# Fitting a nanobody to an Mrr-like domain

How do you grip a surface where greasy side chains sit among charged ones, spread over helices and loops? Covering the greasy parts is usually favorable, but any charge buried along with them needs a partner to replace its water. That was the problem posed by our target, the Mrr-like N-terminal domain of a bacterial restriction system protein.

Here is the target: MNSKPNRITESKIGIAALRIMASRPSGEATVHRIKKEMPNYVNLTSEDREQSETRPNEEMWEQQVRNLKSHAATEGNIFCEGFADTPRKGVYKITTAGRSHLRGMGY

And here is the starting binder, a nanobody: QVQLVESGGGLVQAGGSLRLSCAASGRTDSIFLMGWFRQAPGKERESVAAINLNSGSTHYADSVKGRFTISRDNSKNTVYLQMNSLKPEDTAVYYCAARERRRNPTSKPTRYWGQGTQVTVSS

In silico complex, binder last:
Amino acid sequence: MNSKPNRITESKIGIAALRIMASRPSGEATVHRIKKEMPNYVNLTSEDREQSETRPNEEMWEQQVRNLKSHAATEGNIFCEGFADTPRKGVYKITTAGRSHLRGMGY
Amino acid sequence: QVQLVESGGGLVQAGGSLRLSCAASGRTDSIFLMGWFRQAPGKERESVAAINLNSGSTHYADSVKGRFTISRDNSKNTVYLQMNSLKPEDTAVYYCAARERRRNPTSKPTRYWGQGTQVTVSS
Repeated sequence: MNSKPNRITESKIGIAALRIMASRPSGEATVHRIKKEMPNYVNLTSEDREQSETRPNEEMWEQQVRNLKSHAATEGNIFCEGFADTPRKGVYKITTAGRSHLRGMGY
Repeated sequence: QVQLVESGGGLVQAGGSLRLSCAASGRTDSIFLMGWFRQAPGKERESVAAINLNSGSTHYADSVKGRFTISRDNSKNTVYLQMNSLKPEDTAVYYCAARERRRNPTSKPTRYWGQGTQVTVSS
């Protein structure tokens, strides 16, 4: 069993990131803004807020936001699925497919 | 309907460089994302790098950033992985992968894999 009900999944982080991007008129959001707004879109547990092993000045959920880009070739990832792209360093932009995916989920 | 053929693998000393190529053939106009995965013996296959063929944007695993560069030729049918400053930890079978563009928002795009090419980095 690999269920972890005490930590948010990368999938939920990805969907929340798409919603943040979609809230911007341009469809673009900086990684900084995505992190700043993330708590308004997801429920973070005490386990999510533990210090990242890789980046000691970040919490674990913040590392998962960065992991969205690092895992861009992995099936299910928002970049792999074509729901988002990175037009320049530090910026994520939702695609038409991403907007349609959010609508299919009720957003 | 898409075939991927890797080339460029081999044996190289630590600190050296290799350039992998992946040529796509068949119905290549449907492909929007190409990239590289690797699998070391006894380990899970992991993503290494990817390039969006429409936008040109690139993505890298943290373990290879600054050392590996993914690029494409003008036709967008071939992608390359330039691997510099190779370490023994980079030893793996490297697989090219491609993902089709969605035909409509609800379709599930097909992923294609190459046969793999061995990269061995000796110390």

Every structure and effect I describe was computed from a model of the interface, and none was measured. Residues are numbered sequentially along each chain, without an antibody numbering scheme. Each mutant carried one swap in the binder and was compared with the parent, meaning the best design up to that point.

## CDR1, CDR2 and the surface around target F79

Following L33F, in CDR1, the complex showed improved predicted binding. The starting nanobody had not settled into any reliable position on the target. With F33 it did, and the new ring lay against target A72, F79 and C80. A broad, flat side chain presumably covered this apolar patch better than a branched leucine could. This mutant became the parent.

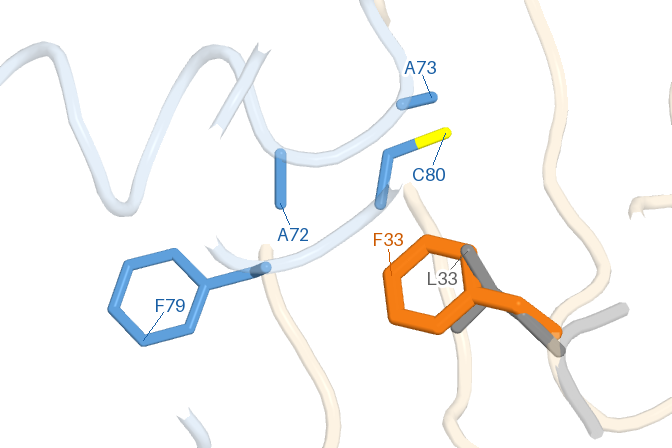
L33F beside target A72, A73, F79 and C80, with the old side chain gray, the new one orange and the target's residues blue. Here and below, any dashes link polar atoms that lie close in one sampled model; the text counts only contacts that most of the models share.

Predicted binding strength for H59Q, in CDR2, was far lower than for the parent. The histidine had done two jobs, hydrogen bonding to target K69 while resting against K69, A72 and F79. With glutamine, the model could no longer place the binder with confidence. Glutamine can hydrogen bond too, so I suspect that what it lacked was the ring, which holds a polar atom in place on a rigid packing surface.

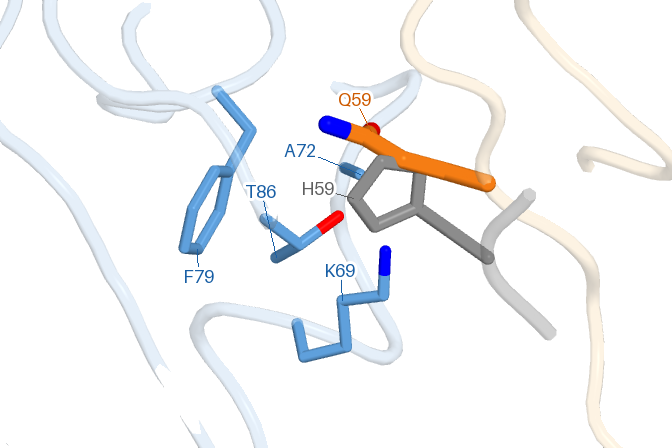
H59Q with target K69, A72, F79 and T86.

With A50L, also in CDR2, the target was expected to be held much more weakly. The alanine's methyl group had sat against target A73, and the leucine mutant had no dependable docking arrangement. When two alanines meet, their backbones are already close, and there was probably no room for a longer side chain.

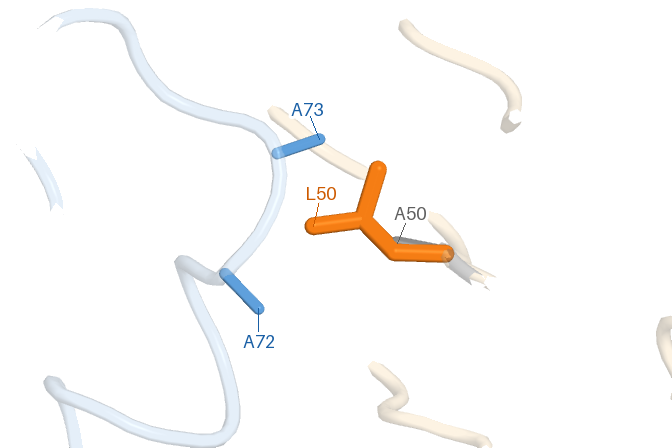
A50L laid onto the earlier design's pose, near target A72 and A73.

## Around the rim and the center of the site

Next came P105L, in CDR3, and the modelled binder took to the target less readily. Proline had leaned on S100, in a target helix, and after the swap the placement of the binder became uncertain. Leucine offers plenty of apolar surface, so the loss may have had more to do with shape, or with the way proline restrains a loop.

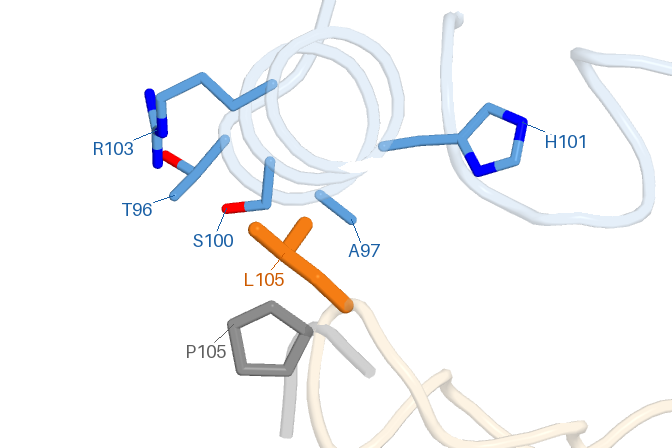
P105L laid onto the earlier design's pose, near target T96, A97, S100, H101 and R103.

Computed affinity after F32S, in CDR1, stood far below that of the parent. The phenylalanine had lain over target G82, and serine left the complex without a well-defined pose. Glycine has no side chain, so it exposes a stretch of backbone that a ring can cover. Serine was likely too small to do that.

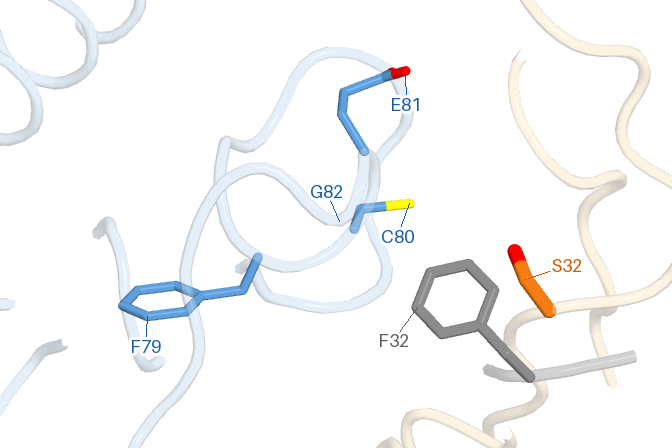
F32S with target F79, C80, E81 and G82.

Then we had R111D, in CDR3, which sharply diminished predicted binding. Arginine had formed a salt bridge with target E75 and a hydrogen bond to the backbone of target A73. The aspartate mutant yielded no trustworthy complex. Think about what the swap asked of this spot: a long, positive hydrogen-bond donor gave way to a short acid, which would be expected to repel E75.

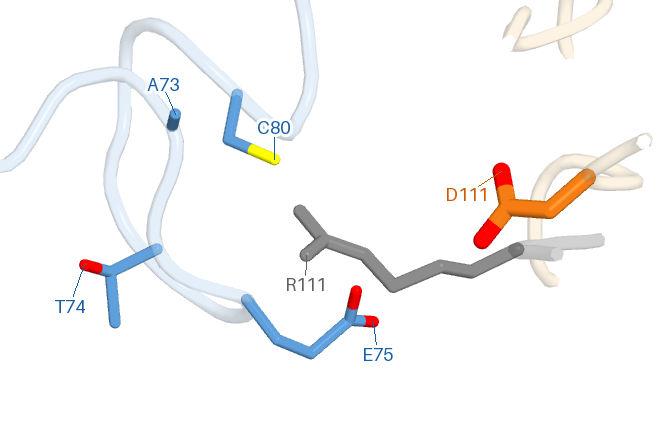
R111D with target A73, T74, E75 and C80.

Following A50V, back in CDR2, the complex showed severely impaired binding in the model. Once again, replacing the methyl group that met target A73 left the docking unresolved. Valine is smaller than leucine, but it branches right next to the backbone. Taken together, the two swaps suggested a tight space that could not take even a modest addition.

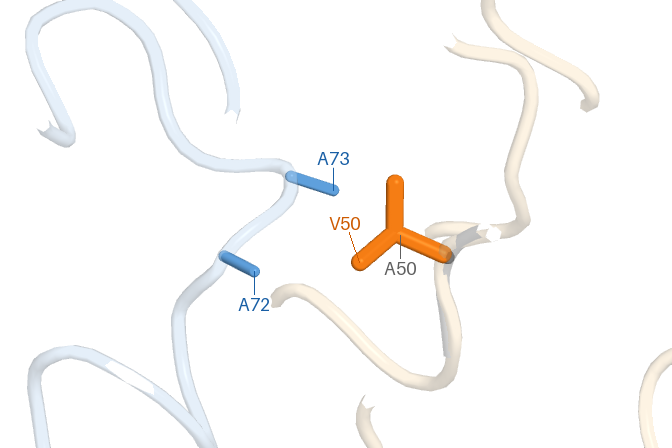
A50V laid onto the earlier design's pose, near target A72 and A73.

## The target's C80 to G82 stretch and the nearby acids

For R99K, in CDR3, modelled binding strength came out higher than for the parent. Arginine had paired with target E75 and E81 and pressed against target C80. Lysine kept both salt bridges but let go of C80, which binder F32 now reached. Meanwhile, binder K108 lost its bridge to E75. My reading is that the slimmer side chain supplied the same charge while leaving room for the ring. K99 joined F33 in the new parent.

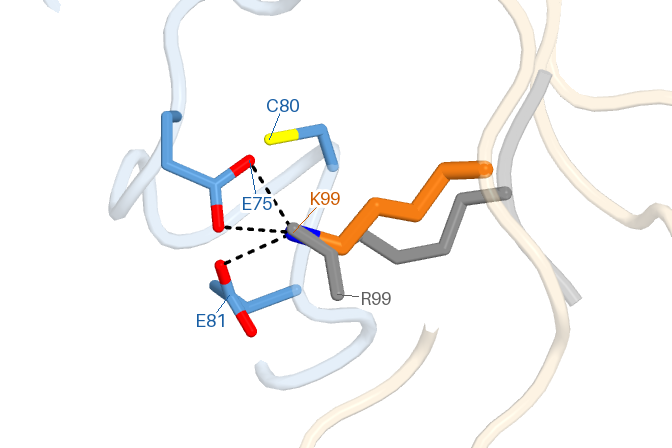
R99K with target E75, C80 and E81.

With F32H, the prediction was that the target would be held far more weakly. Phenylalanine had covered target C80 and G82, whereas histidine only grazed target F79. The disturbance spread: binder F33 came off C80, and binder S55 and S57 lost their hydrogen bonds to target D85. New contacts, from binder S57 to target T86, K99 to C80 and K108 to E75, did not make up for it. The smaller, more polar ring apparently seated the binder differently.

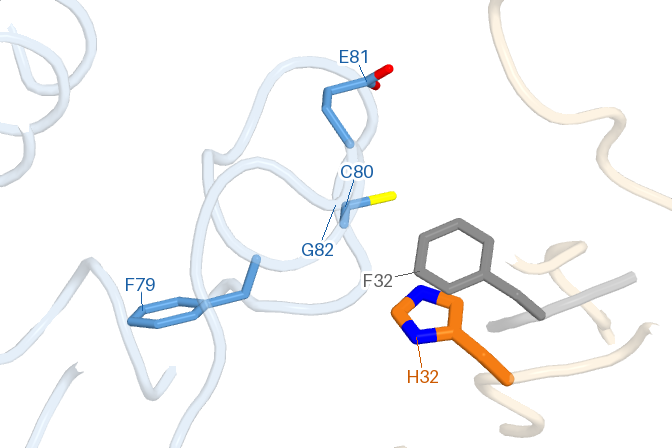
F32H with target F79, C80, E81 and G82.

After P109G, in CDR3, the binder was predicted to engage the target more readily. Proline had only brushed target E81, and glycine made no lasting contact at all. The visible gain was next door, where binder K108 recovered its salt bridge to target E75. A freer backbone may have let that lysine turn toward the acid, although the contacts alone could not establish this. G109 was carried forward with F33 and K99.

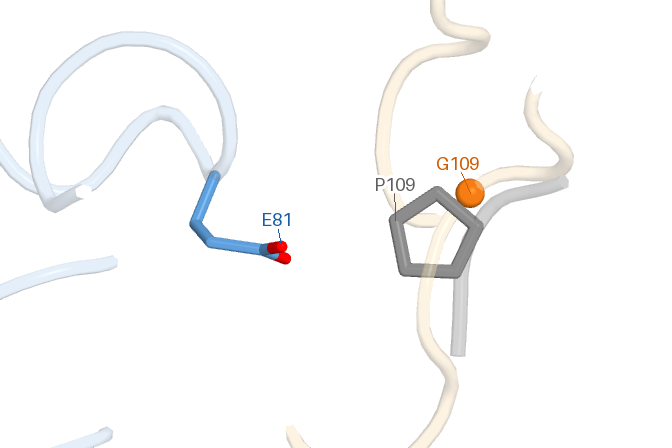
P109G near target E81.

F32H came up again on this new parent, and predicted affinity stood about level with the parent's. This time histidine traded the packing against target C80 and G82 for a hydrogen bond to the C80 backbone. Binder K99 gained contact with C80, while binder F33 left target A73 and binder K108 left target E75. The new hydrogen bond may have offset the lost packing. Notice that the two histidine mutants differed only at position 109, so a swap's effect could depend on a residue in another loop. With nothing gained, F32 stayed.

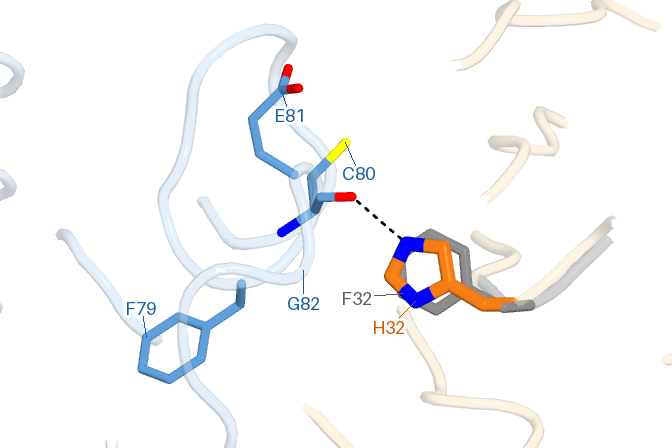
F32H in the G109 background, with target F79, C80, E81 and G82.

Now consider F33Y, which greatly reduced computed binding. Tyrosine lay against the same target residues as phenylalanine: A72, A73, F79 and C80. The differences appeared in CDR2, where binder H59 and the backbone of binder T58 lost their hydrogen bonds to target K69, and binder S57 and H59 picked up target T86. Accommodating the extra hydroxyl may have shifted the binder enough to break its hold on K69.

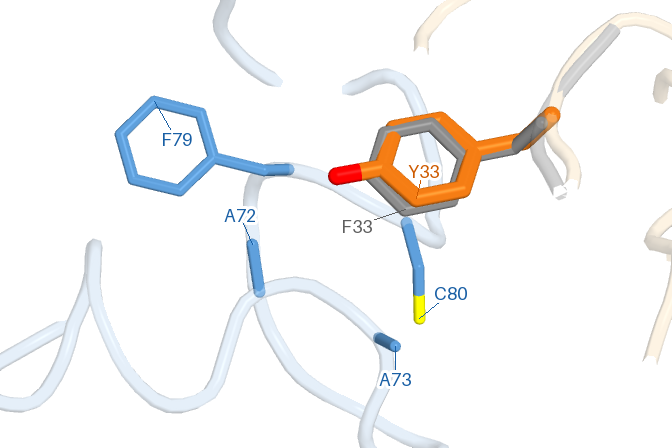
F33Y with target A72, A73, F79 and C80.

## The polar edge, from target E81 to T86

Following S55R, in CDR2, the complex showed a steep drop in predicted binding. Serine had hydrogen bonded to target D85, and with arginine no convincing pose emerged. You might have expected a positive charge to suit an aspartate. But a partner close enough for serine to reach may simply have been too close for arginine to fit.

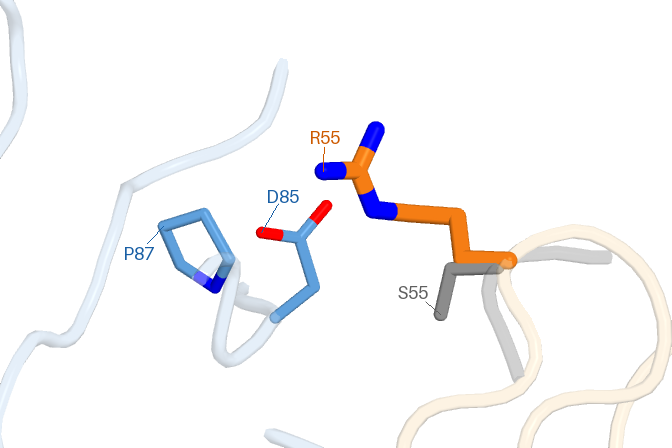
S55R with target D85 and P87.

Binding strength for R102Y, in CDR3, was computed to be far lower than for the parent. Arginine had made a salt bridge with target E81 and lain against target F83, while tyrosine merely skimmed E81. Binder S57 gained a hydrogen bond to the target T86 backbone, but binder F33 lost target A73 and binder K108 lost target E75. An uncharged ring seemed a poor substitute for a side chain that offered both charge and packing.

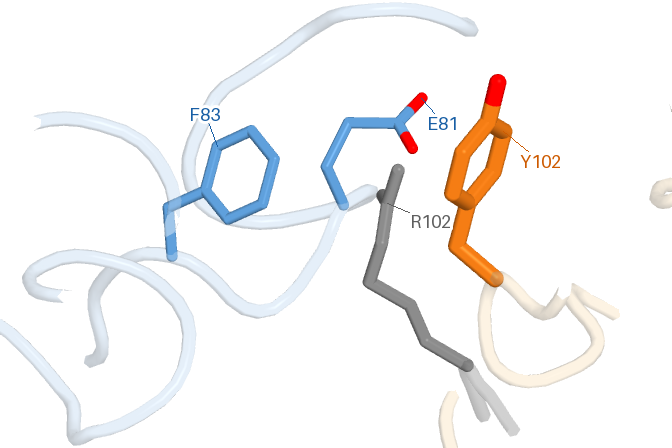
R102Y with target E81 and F83.

With F32T, in CDR1, the expected hold on the target was much weaker. The ring over target C80 and G82 was gone, and the binder's position was no longer clear. Threonine thus fared like serine. Small hydroxyl-bearing residues apparently could not span this surface, and the only replacement tolerated, in just one background, had been another ring.

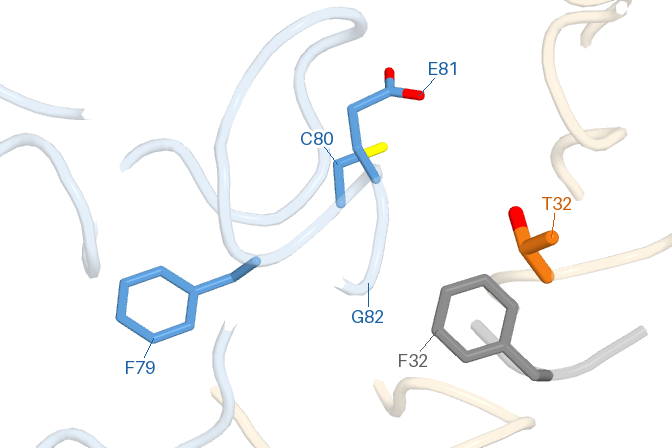
F32T with target F79, C80, E81 and G82.

Carrying N52H, in CDR2, the binder was predicted to bind far less readily. Asparagine had made only glancing contact with target D85, yet the histidine mutant could not be docked reliably. So faint a contact did not explain so large a loss. The ring may have crowded the interface or altered the shape of the loop.

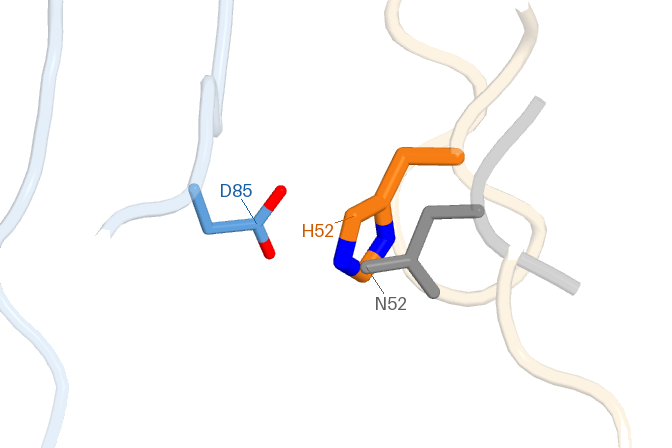
N52H near target D85.

Modelled affinity after S57N, in the same loop, stood far below the parent's. Serine had hydrogen bonded to target D85. Asparagine kept that bond, added packing against D85 and formed a hydrogen bond to the target T86 backbone. The contacts did not account for this outcome, and they showed that touching more of the target need not make a better design.

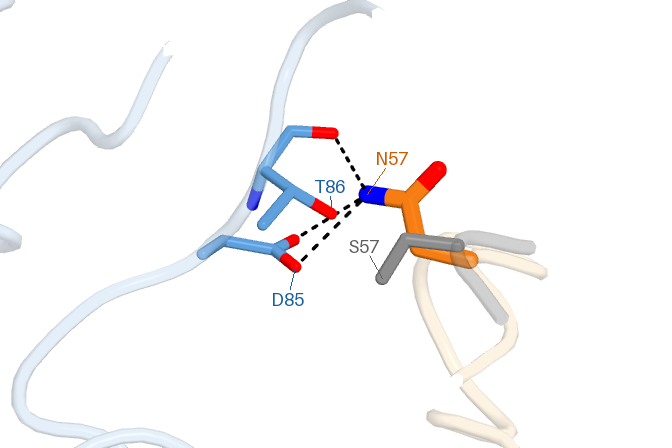
S57N with target D85 and T86.

We then examined R102D, in CDR3, and predicted binding was diminished. Aspartate gave up arginine's contacts with target E81 and F83 and made no stable ones of its own. As with tyrosine, binder F33 lost target A73, binder K108 lost target E75, and binder S57 reached the target T86 backbone. Framework S47 of the binder also gained a hydrogen bond to the target S70 backbone. Both replacements pointed to the value of arginine here, although the contacts left it unclear why reversing the charge cost less than removing it.

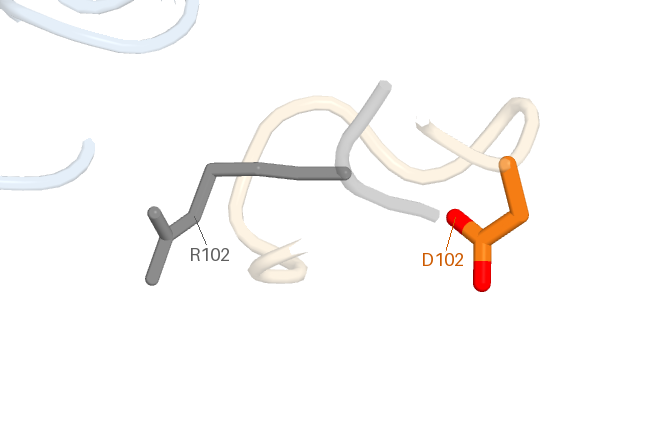
R102D, with the old binder laid onto the new pose and no target residue close enough to be drawn.

## What this target asked of a binder

The best design overall combined L33F, R99K and P109G. It had a confidently modelled interface and far better predicted binding than the starting nanobody.

Here is its sequence: QVQLVESGGGLVQAGGSLRLSCAASGRTDSIFFMGWFRQAPGKERESVAAINLNSGSTHYADSVKGRFTISRDNSKNTVYLQMNSLKPEDTAVYYCAAKERRRNPTSKGTRYWGQGTQVTVSS

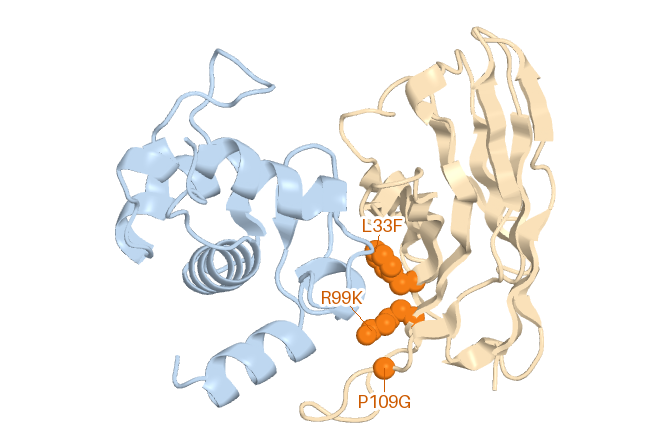
The whole final complex, with the target pale blue, the binder pale orange and the side chains that differ from the start as orange spheres.

So what did the predictions favor? At the center, they favored phenylalanine at binder position 33, on target A72, A73, F79 and C80, and another at 32, over target C80 and G82. Binder A50 needed to stay small against target A73. Along one edge, binder H59 and the T58 backbone held target K69, and serines at binder positions 55 and 57 suited target D85. In the framework, binder F37 met target A73 and T74, and binder D62 paired with target R55, though neither was varied.

Toward target E75 and E81, the predictions favored positive charge in CDR3, supplied by binder K99, R102 and R111, with K108 a less constant partner. Lysine did better than arginine at 99. The loop preferred glycine at 109 and proline at 105, so flexibility was no general remedy.

They argued against extra bulk at binder positions 50, 52, 55 and 57, a hydroxyl on the ring at 33, small polar residues at 32, glutamine at 59, and giving up the arginines at 102 and 111. In these models, the target wanted aromatic cover for its apolar patch, compact side chains in the close quarters around it, and positive charges placed to reach its glutamates.